# Side-chain changes in a nanobody designed against MepS

The target was the murein DD-endopeptidase MepS: MKPRLSHALLFVPFLLLAGCSSSSKPHKTAAQSSHSTIDGGSDDLIPVIAALHDQMHSWEGTPYEWGGTEQSGVDCSGFVWRTLKDRFNLPMERITTRELLHMGERVSPRQLRPGDLVFFRIKGGMHVGFYDTDRNFLHASTSQGVMRSSLDNPYWQSVFYQARRLPKEYNAQITMNNDNLHLAKNR

The starting nanobody, numbered sequentially along its chain, was: QVQLQESGGGLVQAGGSLRLSCAASGRLFFIYSLGWYRQAPGKERELVATISLGGITNYADSVRGRFTIARDNAKNTVYLQMNSLNPEDTAVYYCNARNKAYGEPQPKDYWGQGTQVTVSS

The two are predicted to dock like this:
């Protein structure tokens, strides 16, 4: 029997104080958590940063599972797709890393901003994550599950392939957890 | 919800070329799979070409190598470039946008009103 607390508690200790028996469940006591929707066409990146931080708070440590889309197991394109679906309100079909590679516009790695997709050519195929801040990116690592990694790490630099920016309207309907909203606005 | 409007149809001589355009209005164009279908008089509507939200294309055998589908997400437009046209290509051409969100039992399809293409010998 796997300890239901060992993986989720280590990676999201703030949310796992309650010790639930259900795997992958972020524990929230606020039944009336509000969601904020940001107007379309904005270049304001604060809501994007907040959405990515909220996603990491909920998903960090989720184990890698090929083809997975759940907090019990997720692969790299699954994590990106769930983030787009759940935090960015994009009601799109589940698509692969190769399909994600053709979405949006190509961007220079010197011009990365939060919410850009970053692609890597690793052993076994193409890997994808979300650029965050400070040259970090969020992804489901094949060996370590959902985590934040650095583009300044020599391995990730050596396998970097391409970056893409999704159209601006995808961030117009970002949903944020109110518990984390103050962190985005007070940075 | 997406609304679609085709343009670029008309009369063309056999061997000629036409480019159909389909302009979309509405939000989130880039998440749709797009397609062109056609219907000749007395026949059923048939698939001509599709392009997924990830850019993967598919063509009916009768048009492969002659027709090219392309999408421009910045302009909310899908195109059908038709080369080496023959009289059998004469039909009303319809634009389609399709979204099958994960977990939905049925996709949502949107259709344009169609544009006539007539190829004379």
């Amino acid at each position: 029997m796997k300890p239901r607390l060992s993986h989720a508690l280590l990676f999201v200790p703030f949310l796992l104080l309650a010790g639930c028996s259900s795997s992958s469940k972020p524990h929230k006591t606020a039944a009336q958590s509000s969601h904020s929707t940001i107007d379309g066409g904005s270049d304001d990146l604060i809501p994007v940063i907040a959405a990515l931080h909220d996603q990491m708070h909920s998903w960090e440590g989720t184990p890698y599972e090929w083809g997975g889309t759940e907090q019990s197991g997720v692969d790299c394109s699954g994590f990106v797709w769930r983030t787009l679906k759940d935090r960015f309100n994009l009601p799109m079909e589940r698509i692969t890393t190769r399909e994600l590679l053709h979405m949006g516009e190509r961007v220079s790695p010197r011009q990365l901003r939060p919410g850009d997709l970053v692609f890597f050519r690793i052993k076994g195929g193409m890997h994808v994550g979300f650029y965050d801040t400070d040259r970090n990116f969020l992804h489901a690592s094949t060996s370590q599950g959902v985590m934040r990694s650095s583009l300044d790490n020599p391995y990730w630099q050596s396998v970097f392939y391409q970056a893409r920016r999704l159209p601006k309207e995808y961030n117009a309907q970002i949903t944020m957890n109110n518990d984390n909203l103050h962190l985005a606005k007070n940075r | 919800q997406v609304q679609l409007q085709e343009s670029g149809g008309g009369l063309v001589q056999a061997g000629g070329s036409l480019r159909l355009s389909c302009a979309a209005s509405g939000r989130l164009f880039f998440i749709y799979s797009l397609g062109w279908y056609r219907q000749a008089p007395g026949k059923e509507r048939e698939l001509v070409a599709t392009i997924s939200l990830g850019g993967i294309t598919n063509y009916a055998d009768s048009v492969r190598g002659r027709f090219t589908i392309a999408r421009d997400n910045a302009k909310n437009t899908v195109y059908l470039q038709m080369n080496s046209l023959n009289p059998e290509d004469t039909a009303v051409y319809y634009c389609n946008a399709r979204n099958k969100a994960y977990g939905e039992p049925q996709p949502k399809d949107y259709w344009g009103q169609g544009t006539q293409v007539t190829v004379s010998s």

The site centered on a target loop running from Asn89 to Glu93. Around it lay helical residues, including Trp81, Lys85, Arg98, Glu99 and His102, and a stretch from Pro167 to Gln173. All structures and binding changes described here were computed, and none was confirmed by measurement.

## 1. Arg27→Tyr/Ala101→Val

In the nanobody's CDR1, Arg27 rested against target Gln173, while Ala101 in CDR3 only grazed target Pro91, Met92 and Glu93. The double mutant showed diminished binding in the prediction. It could not be placed reliably on the target, leaving the cause unclear.

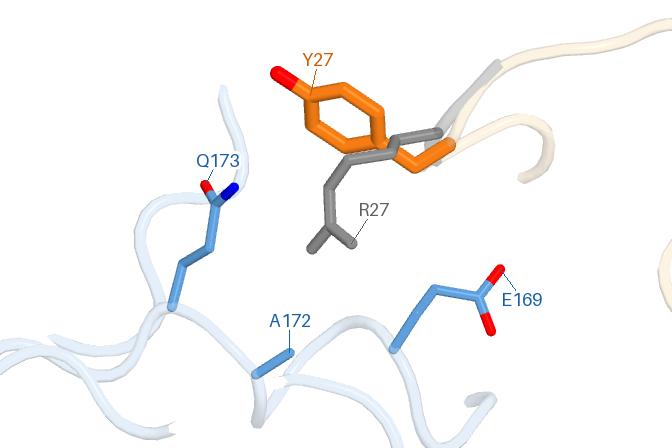
Arg27→Tyr overlaid on the earlier pose near Glu169, Ala172 and Gln173, with the old side chain gray, the new one orange and target residues blue. Dashes in these pictures mark polar contacts in a single prediction; a bond that most other predictions lack is treated as absent in the text.

## 2. Arg27→Tyr/Gly54→Leu

The same Arg27 change was paired with one at Gly54, a CDR2 residue that brushed target Glu99 and His102. Per the model, this probably lowered affinity sharply. No dependable pose emerged. Leucine may have crowded a turn suited to glycine, although its effect was not isolated.

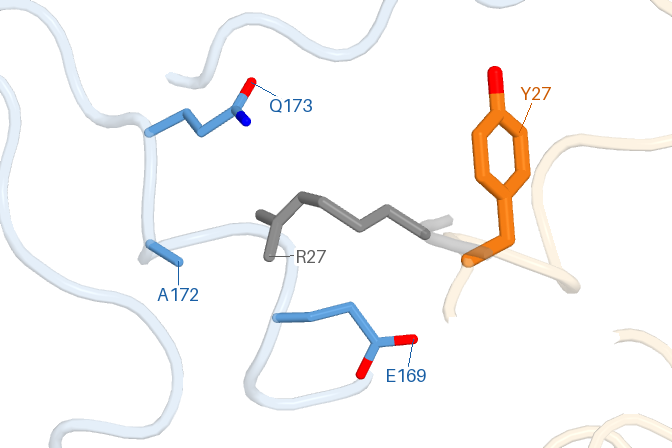
Arg27→Tyr overlaid on the earlier pose near target Glu169 and Gln173.

## 3. Asn99→Asp/Tyr102→Arg

In CDR3, Asn99 hydrogen-bonded to the backbone of target Pro91, and Tyr102 lay against target Trp81. With both changes made, predicted binding was much poorer, and the pose was uncertain. Aspartate cannot donate a hydrogen bond as asparagine does, which may have compounded the loss of the aromatic ring.

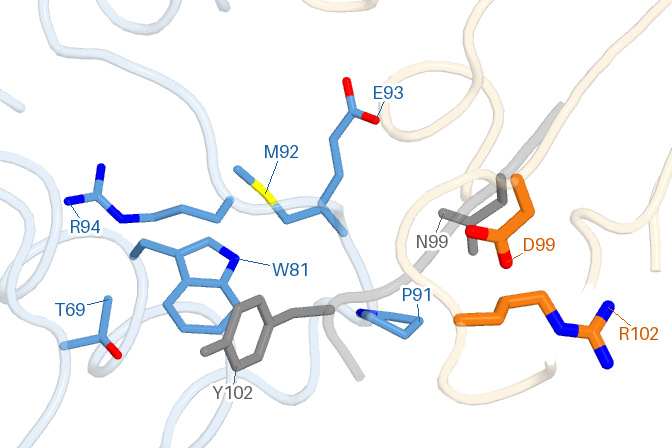
Asn99→Asp/Tyr102→Arg overlaid on the earlier pose near target Trp81 and Pro91.

## 4. Ser33→Ala/Leu53→Gly

Ser33 in CDR1 hardly reached target Glu93, whereas Leu53 in CDR2 packed against target Met92, Glu93 and Ile95. My read of the prediction was a probable loss in affinity. The model settled on no clear pose. Glycine may have removed useful packing and loosened the loop.

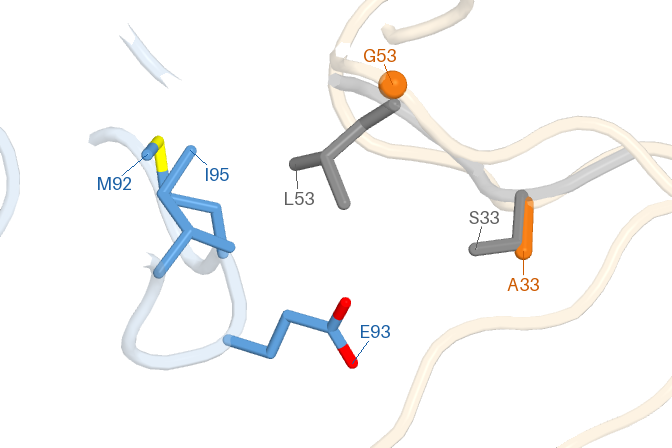
Ser33→Ala/Leu53→Gly overlaid on the earlier pose near target Met92, Glu93 and Ile95.

## 5. Leu53→Pro/Asn99→Leu

This variant altered Leu53, with its packing on target Met92, Glu93 and Ile95, and Asn99, with its bond to target Pro91. The pair was predicted to be favorable for binding and became the best design so far.

Pro53 lay against target Met103, and Leu99 against target Met92. The nanobody's Ser52 and Gly54 backbone gained hydrogen bonds to target Glu99, and its Lys100 packed on target Glu93. Proline may have stiffened CDR2 while leucine supplied a nonpolar partner for methionine, but their contributions could not be separated.

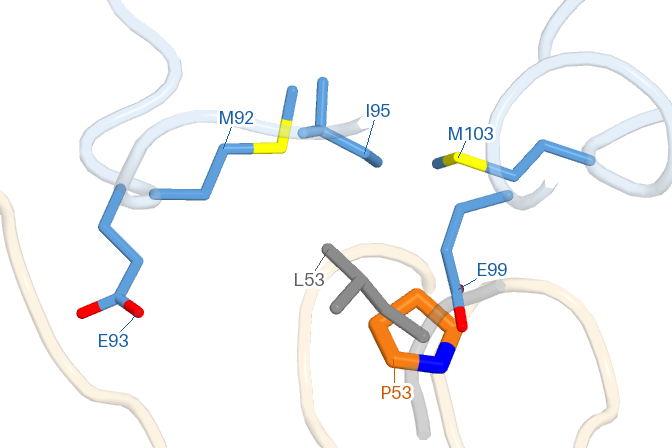
Leu53→Pro with target Met92, Glu93, Ile95, Glu99 and Met103.

## 6. Ile56→Phe/Ala101→Ile

Ile56 in CDR2 now only skimmed target Glu99, and Ala101 skimmed target Pro91. The mutant showed enhanced predicted binding, and both changes were carried forward.

Phe56 spread across target Arg98, Glu99 and His102, while Ile101 remained marginal. The nanobody's Phe30 traded target Glu169 for Leu166, and its Lys100 lost a salt bridge to target Glu93. The broad ring covering the helix was the likelier source of the gain, though it was not tested alone.

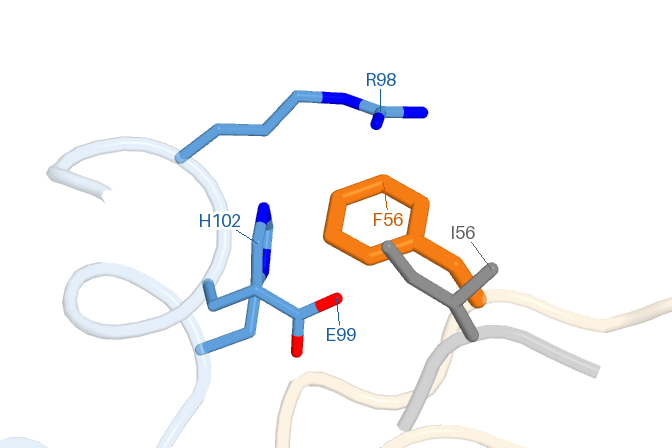
Ile56→Phe with target Arg98, Glu99 and His102.

## 7. Lys100→Gly

Lys100 in CDR3 packed against target Glu93, and their backbones shared a hydrogen bond. According to the model, this change probably cut affinity severely. No reliable pose remained. Glycine can still make backbone bonds, so lost packing and added flexibility were the more plausible causes.

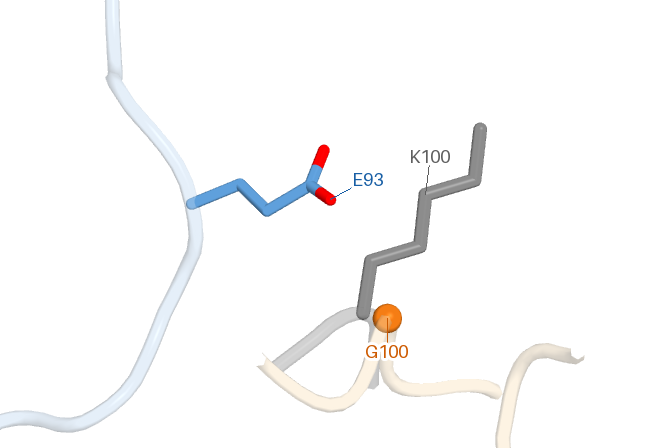
Lys100→Gly overlaid on the earlier pose beside target Glu93.

## 8. Leu28→Asp/Phe56→Ile

Leu28 in CDR1 touched target Leu90 and bonded through its backbone to target Glu169. Phe56 covered target Arg98, Glu99 and His102. With these changes, binding was expected to be far poorer, and the complex could not be modelled with confidence. A charge beside a nonpolar patch and the removal of the ring could both have contributed.

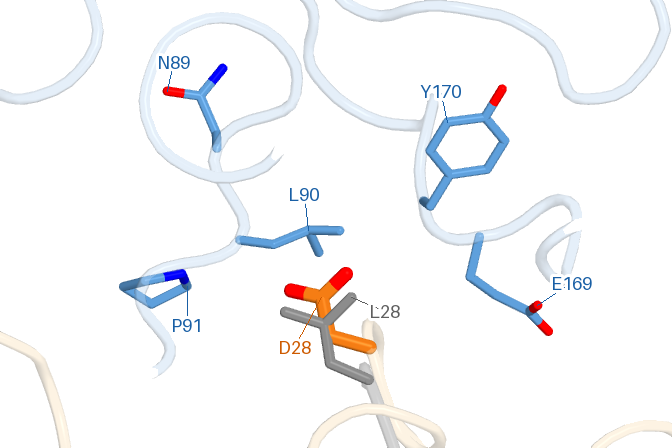
Leu28→Asp with target Leu90, Pro91 and Glu169.

## 9. Gly54→Arg/Tyr102→Thr

Gly54's backbone bonded to target Glu99. Tyr102 leaned on target Trp81 and Lys85 and shared a backbone hydrogen bond with target Pro91. The prediction read as a probable large loss in affinity, with no trustworthy pose. Arginine may not have fitted the turn, and threonine offered much less surface than tyrosine.

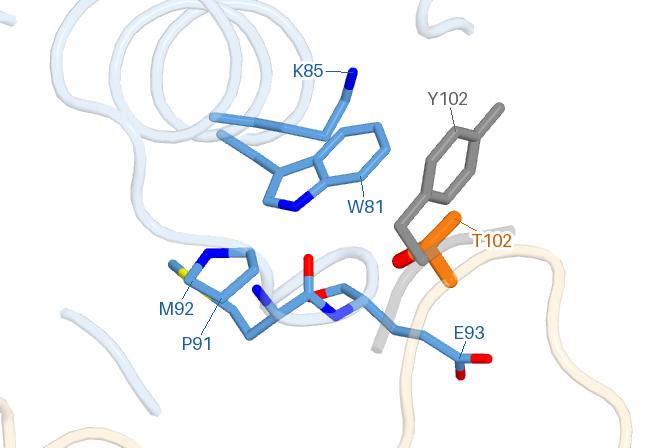
Tyr102→Thr overlaid on the earlier pose near target Trp81, Lys85 and Pro91.

## 10. Arg27→Met

Arg27 by now hydrogen-bonded to the backbone of target Glu169. Methionine was computed to be unfavorable for binding. It made no lasting contact, and the nanobody's Leu28 and Ile31 came away from target Leu90 and Pro91, respectively. Arginine's bond probably helped hold CDR1 in place, which also fitted the results with tyrosine.

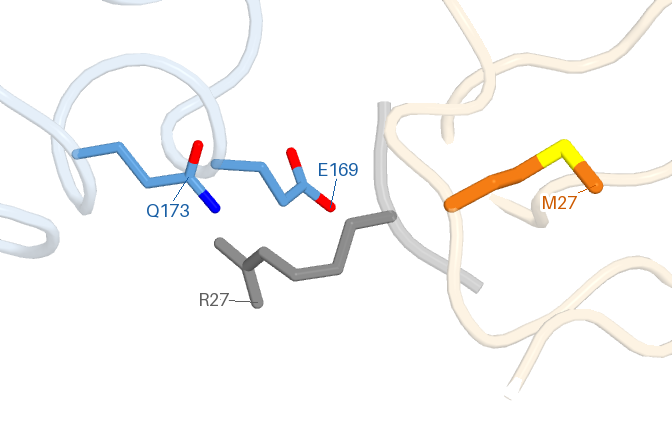
Arg27→Met with target Glu169 and Gln173.

## 11. Tyr102→Arg

Here Tyr102, in contact with target Trp81, Lys85 and Pro91, was changed alone. The mutant's modelled binding was diminished. Arg102 found no stable partner, and the nanobody's Phe30 shifted from target Leu166 to Glu169. A flexible, positive side chain was presumably a poor substitute for a ring beside tryptophan and lysine.

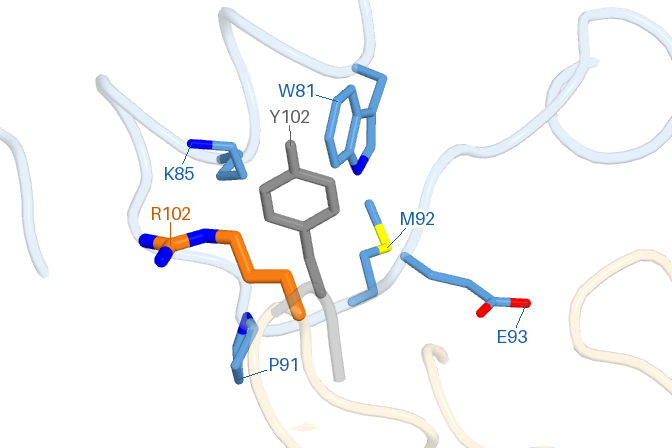
Tyr102→Arg with target Trp81, Lys85 and Pro91.

## 12. Leu28→Thr/Phe56→Arg

Leu28 contacted target Leu90 and Glu169, and Phe56 lay along target Arg98, Glu99 and His102. Per the model, these changes probably lowered affinity greatly.

Thr28 kept the Leu90 contact but not the backbone bond, and Arg56 scarcely met Glu99. The nanobody's Ser52 and Pro53 lost their contacts, and its Ile31 slid from target Pro91 to Leu90. Both loops seemed to have been unsettled.

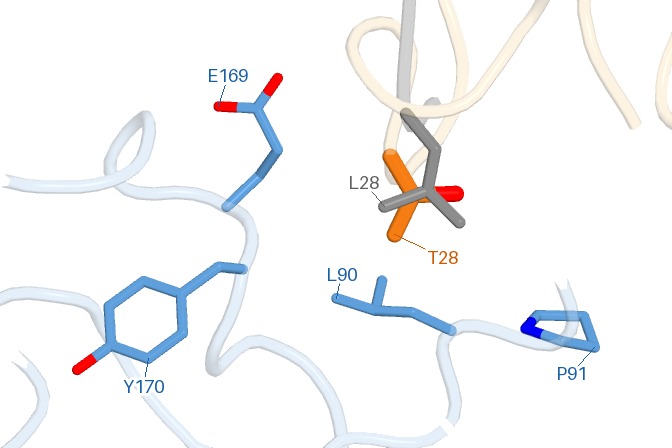
Leu28→Thr with target Leu90, Pro91 and Glu169.

## 13. Gly55→Asn

Gly55 in CDR2 made only glancing contact with target Glu99. With asparagine there, binding was predicted to be better, and this variant became the best design so far.

Asn55 hydrogen-bonded to the backbone of target His102, while the nanobody's Phe30 moved from target Leu166 back to Glu169. Asparagine tolerates many of the turn shapes that glycine adopts, so it probably added a bond without straining the loop.

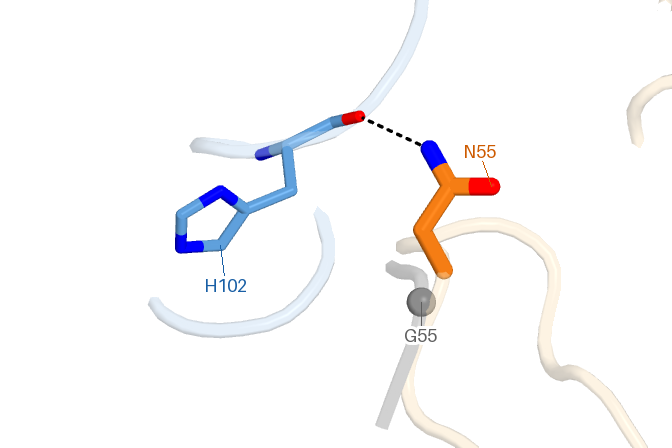
Gly55→Asn with target His102.

## 14. Leu28→Ile/Tyr102→Ser

Leu28 engaged target Leu90 and Glu169, and Tyr102 engaged target Trp81, Lys85 and Pro91. I read the computed result as a probable loss in affinity.

Ile28 touched target Leu90 and Pro91 but lost the backbone bond, and the nanobody's Ile31 swapped Pro91 for Leu90. Ser102 kept all of tyrosine's partners, though presumably over a smaller area.

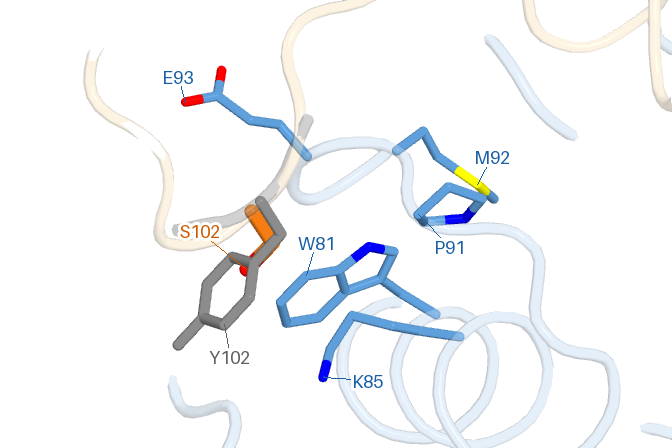
Tyr102→Ser with target Trp81, Lys85 and Pro91.

## 15. Leu28→Phe

This variant changed only Leu28, which packed on target Leu90 and bonded to target Glu169. Phenylalanine was predicted to be unfavorable for binding.

Phe28 reached target Leu90, Pro91 and Glu169, and the nanobody's Phe30 picked up target Leu166. Yet the backbone bond vanished, as it had with threonine and isoleucine. Leucine's shape apparently positioned the backbone in a way that extra packing could not replace.

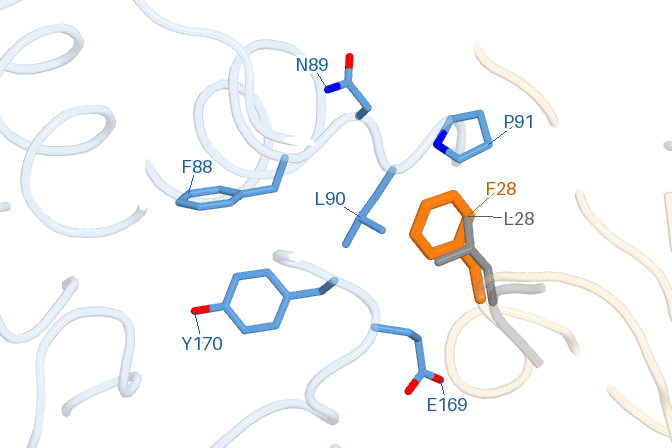
Leu28→Phe with target Leu90, Pro91 and Glu169.

## 16. Ile101→Ser/Tyr102→Asp

Ile101 lightly touched target Pro91 and Glu93, while Tyr102 rested on target Trp81 and Lys85 and bonded to Pro91. The mutant's predicted binding was greatly diminished.

Ser101 bonded to the Pro91 backbone, and Asp102 kept the packing partners and formed a salt bridge with Lys85. However, the backbone bonds from nanobody positions 28 and 102 disappeared. The new polar contacts, which must compete with water, probably could not repay those losses and the missing ring.

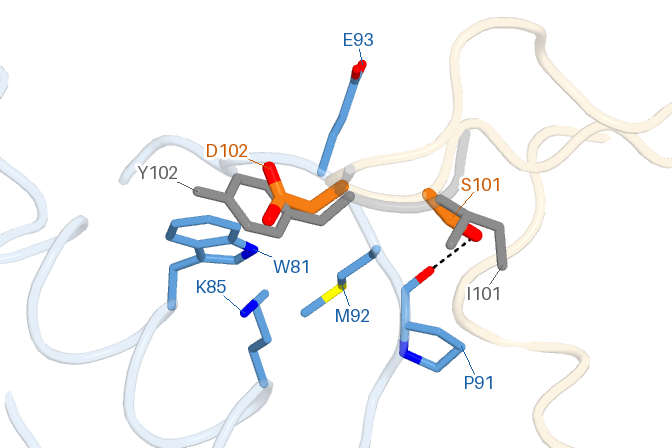
Ile101→Ser/Tyr102→Asp with target Trp81, Lys85 and Pro91.

## 17. Leu28→Thr/Phe56→Ile

Leu28 again began against target Leu90 and Glu169, and Phe56 against target Arg98, Glu99 and His102. The model indicated that this pair probably reduced affinity steeply.

Thr28 retained only Leu90, and Ile56 just brushed Glu99. The nanobody's Ser52 and Gly54 lost their bonds to target Glu99, and its Ile31 left target Pro91. The ring may have braced CDR2, although the change at position 28 confounded that inference.

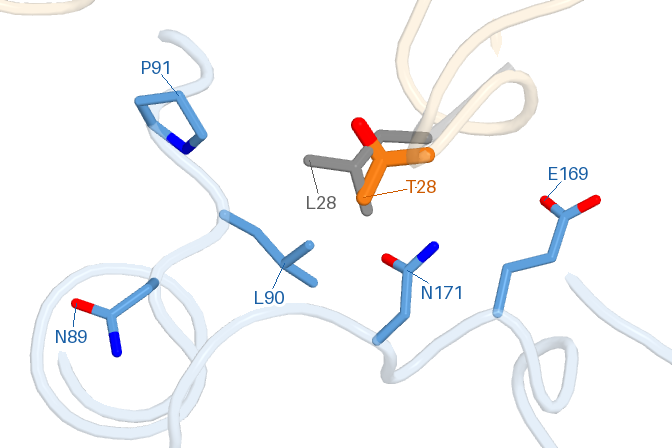
Leu28→Thr with target Leu90, Pro91 and Glu169.

## 18. Leu28→Tyr/Phe30→Leu

Near Leu28 and its contacts with target Leu90 and Glu169, Phe30 nestled among target Leu90, Met103, Pro167, Glu169 and Tyr170. With both replaced, expected binding was much poorer, and no convincing pose was found. Leucine may have underfilled this largely nonpolar site while tyrosine disturbed the neighboring backbone.

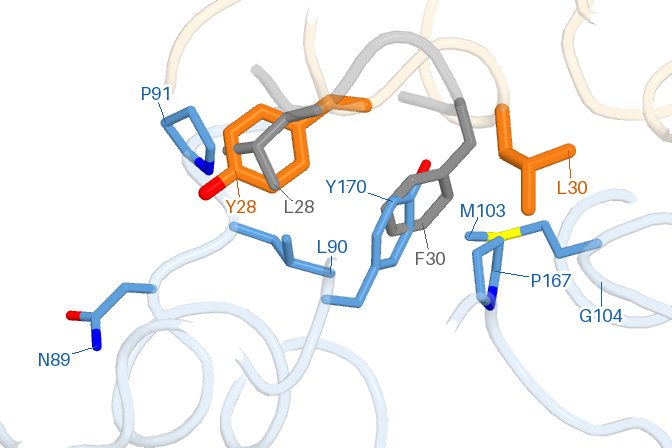
Leu28→Tyr/Phe30→Leu with target Leu90, Met103, Pro167 and Tyr170.

## What this target wants from a binder

The best design overall was variant 13, carrying Leu53→Pro/Gly55→Asn/Ile56→Phe/Asn99→Leu/Ala101→Ile: QVQLQESGGGLVQAGGSLRLSCAASGRLFFIYSLGWYRQAPGKERELVATISPGNFTNYADSVRGRFTIARDNAKNTVYLQMNSLNPEDTAVYYCNARLKIYGEPQPKDYWGQGTQVTVSS

Its predicted binding was far better than that of the starting nanobody, and its modelled interface was moderately confident.

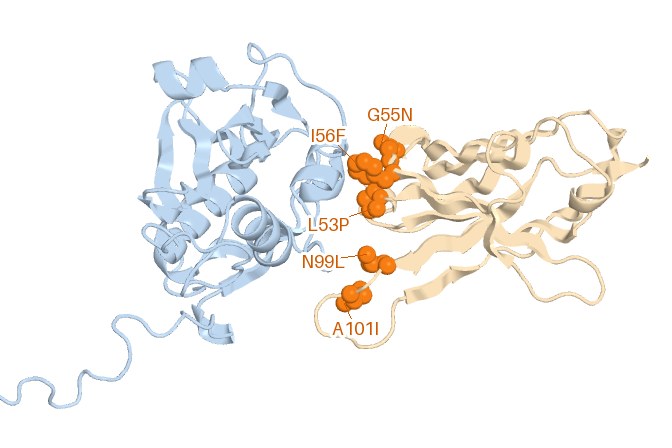
The final complex, with the target pale blue, the nanobody pale orange and side chains that differ from the start as orange spheres.

In CDR1, the predictions favored arginine at position 27, leucine at 28, an aromatic ring at 30 and nonpolar Ile31, covering the target around Leu90, Pro91 and Glu169. In CDR2, they favored Pro53 against target Met103, small Ser52 and Gly54 bonding to target Glu99, Asn55 bonding to target His102, and a ring at 56 across the helix. In CDR3, they favored nonpolar Leu99 on target Met92, Lys100 along target Glu93, and tyrosine at 102 against target Trp81 and Lys85.

Several of these preferences rested on paired changes and were therefore tentative. Overall, the predictions argued against bulk at position 54, glycine at 53 or 100, replacing Leu28 or the interface's aromatic rings, and giving up backbone hydrogen bonds for extra packing or a salt bridge.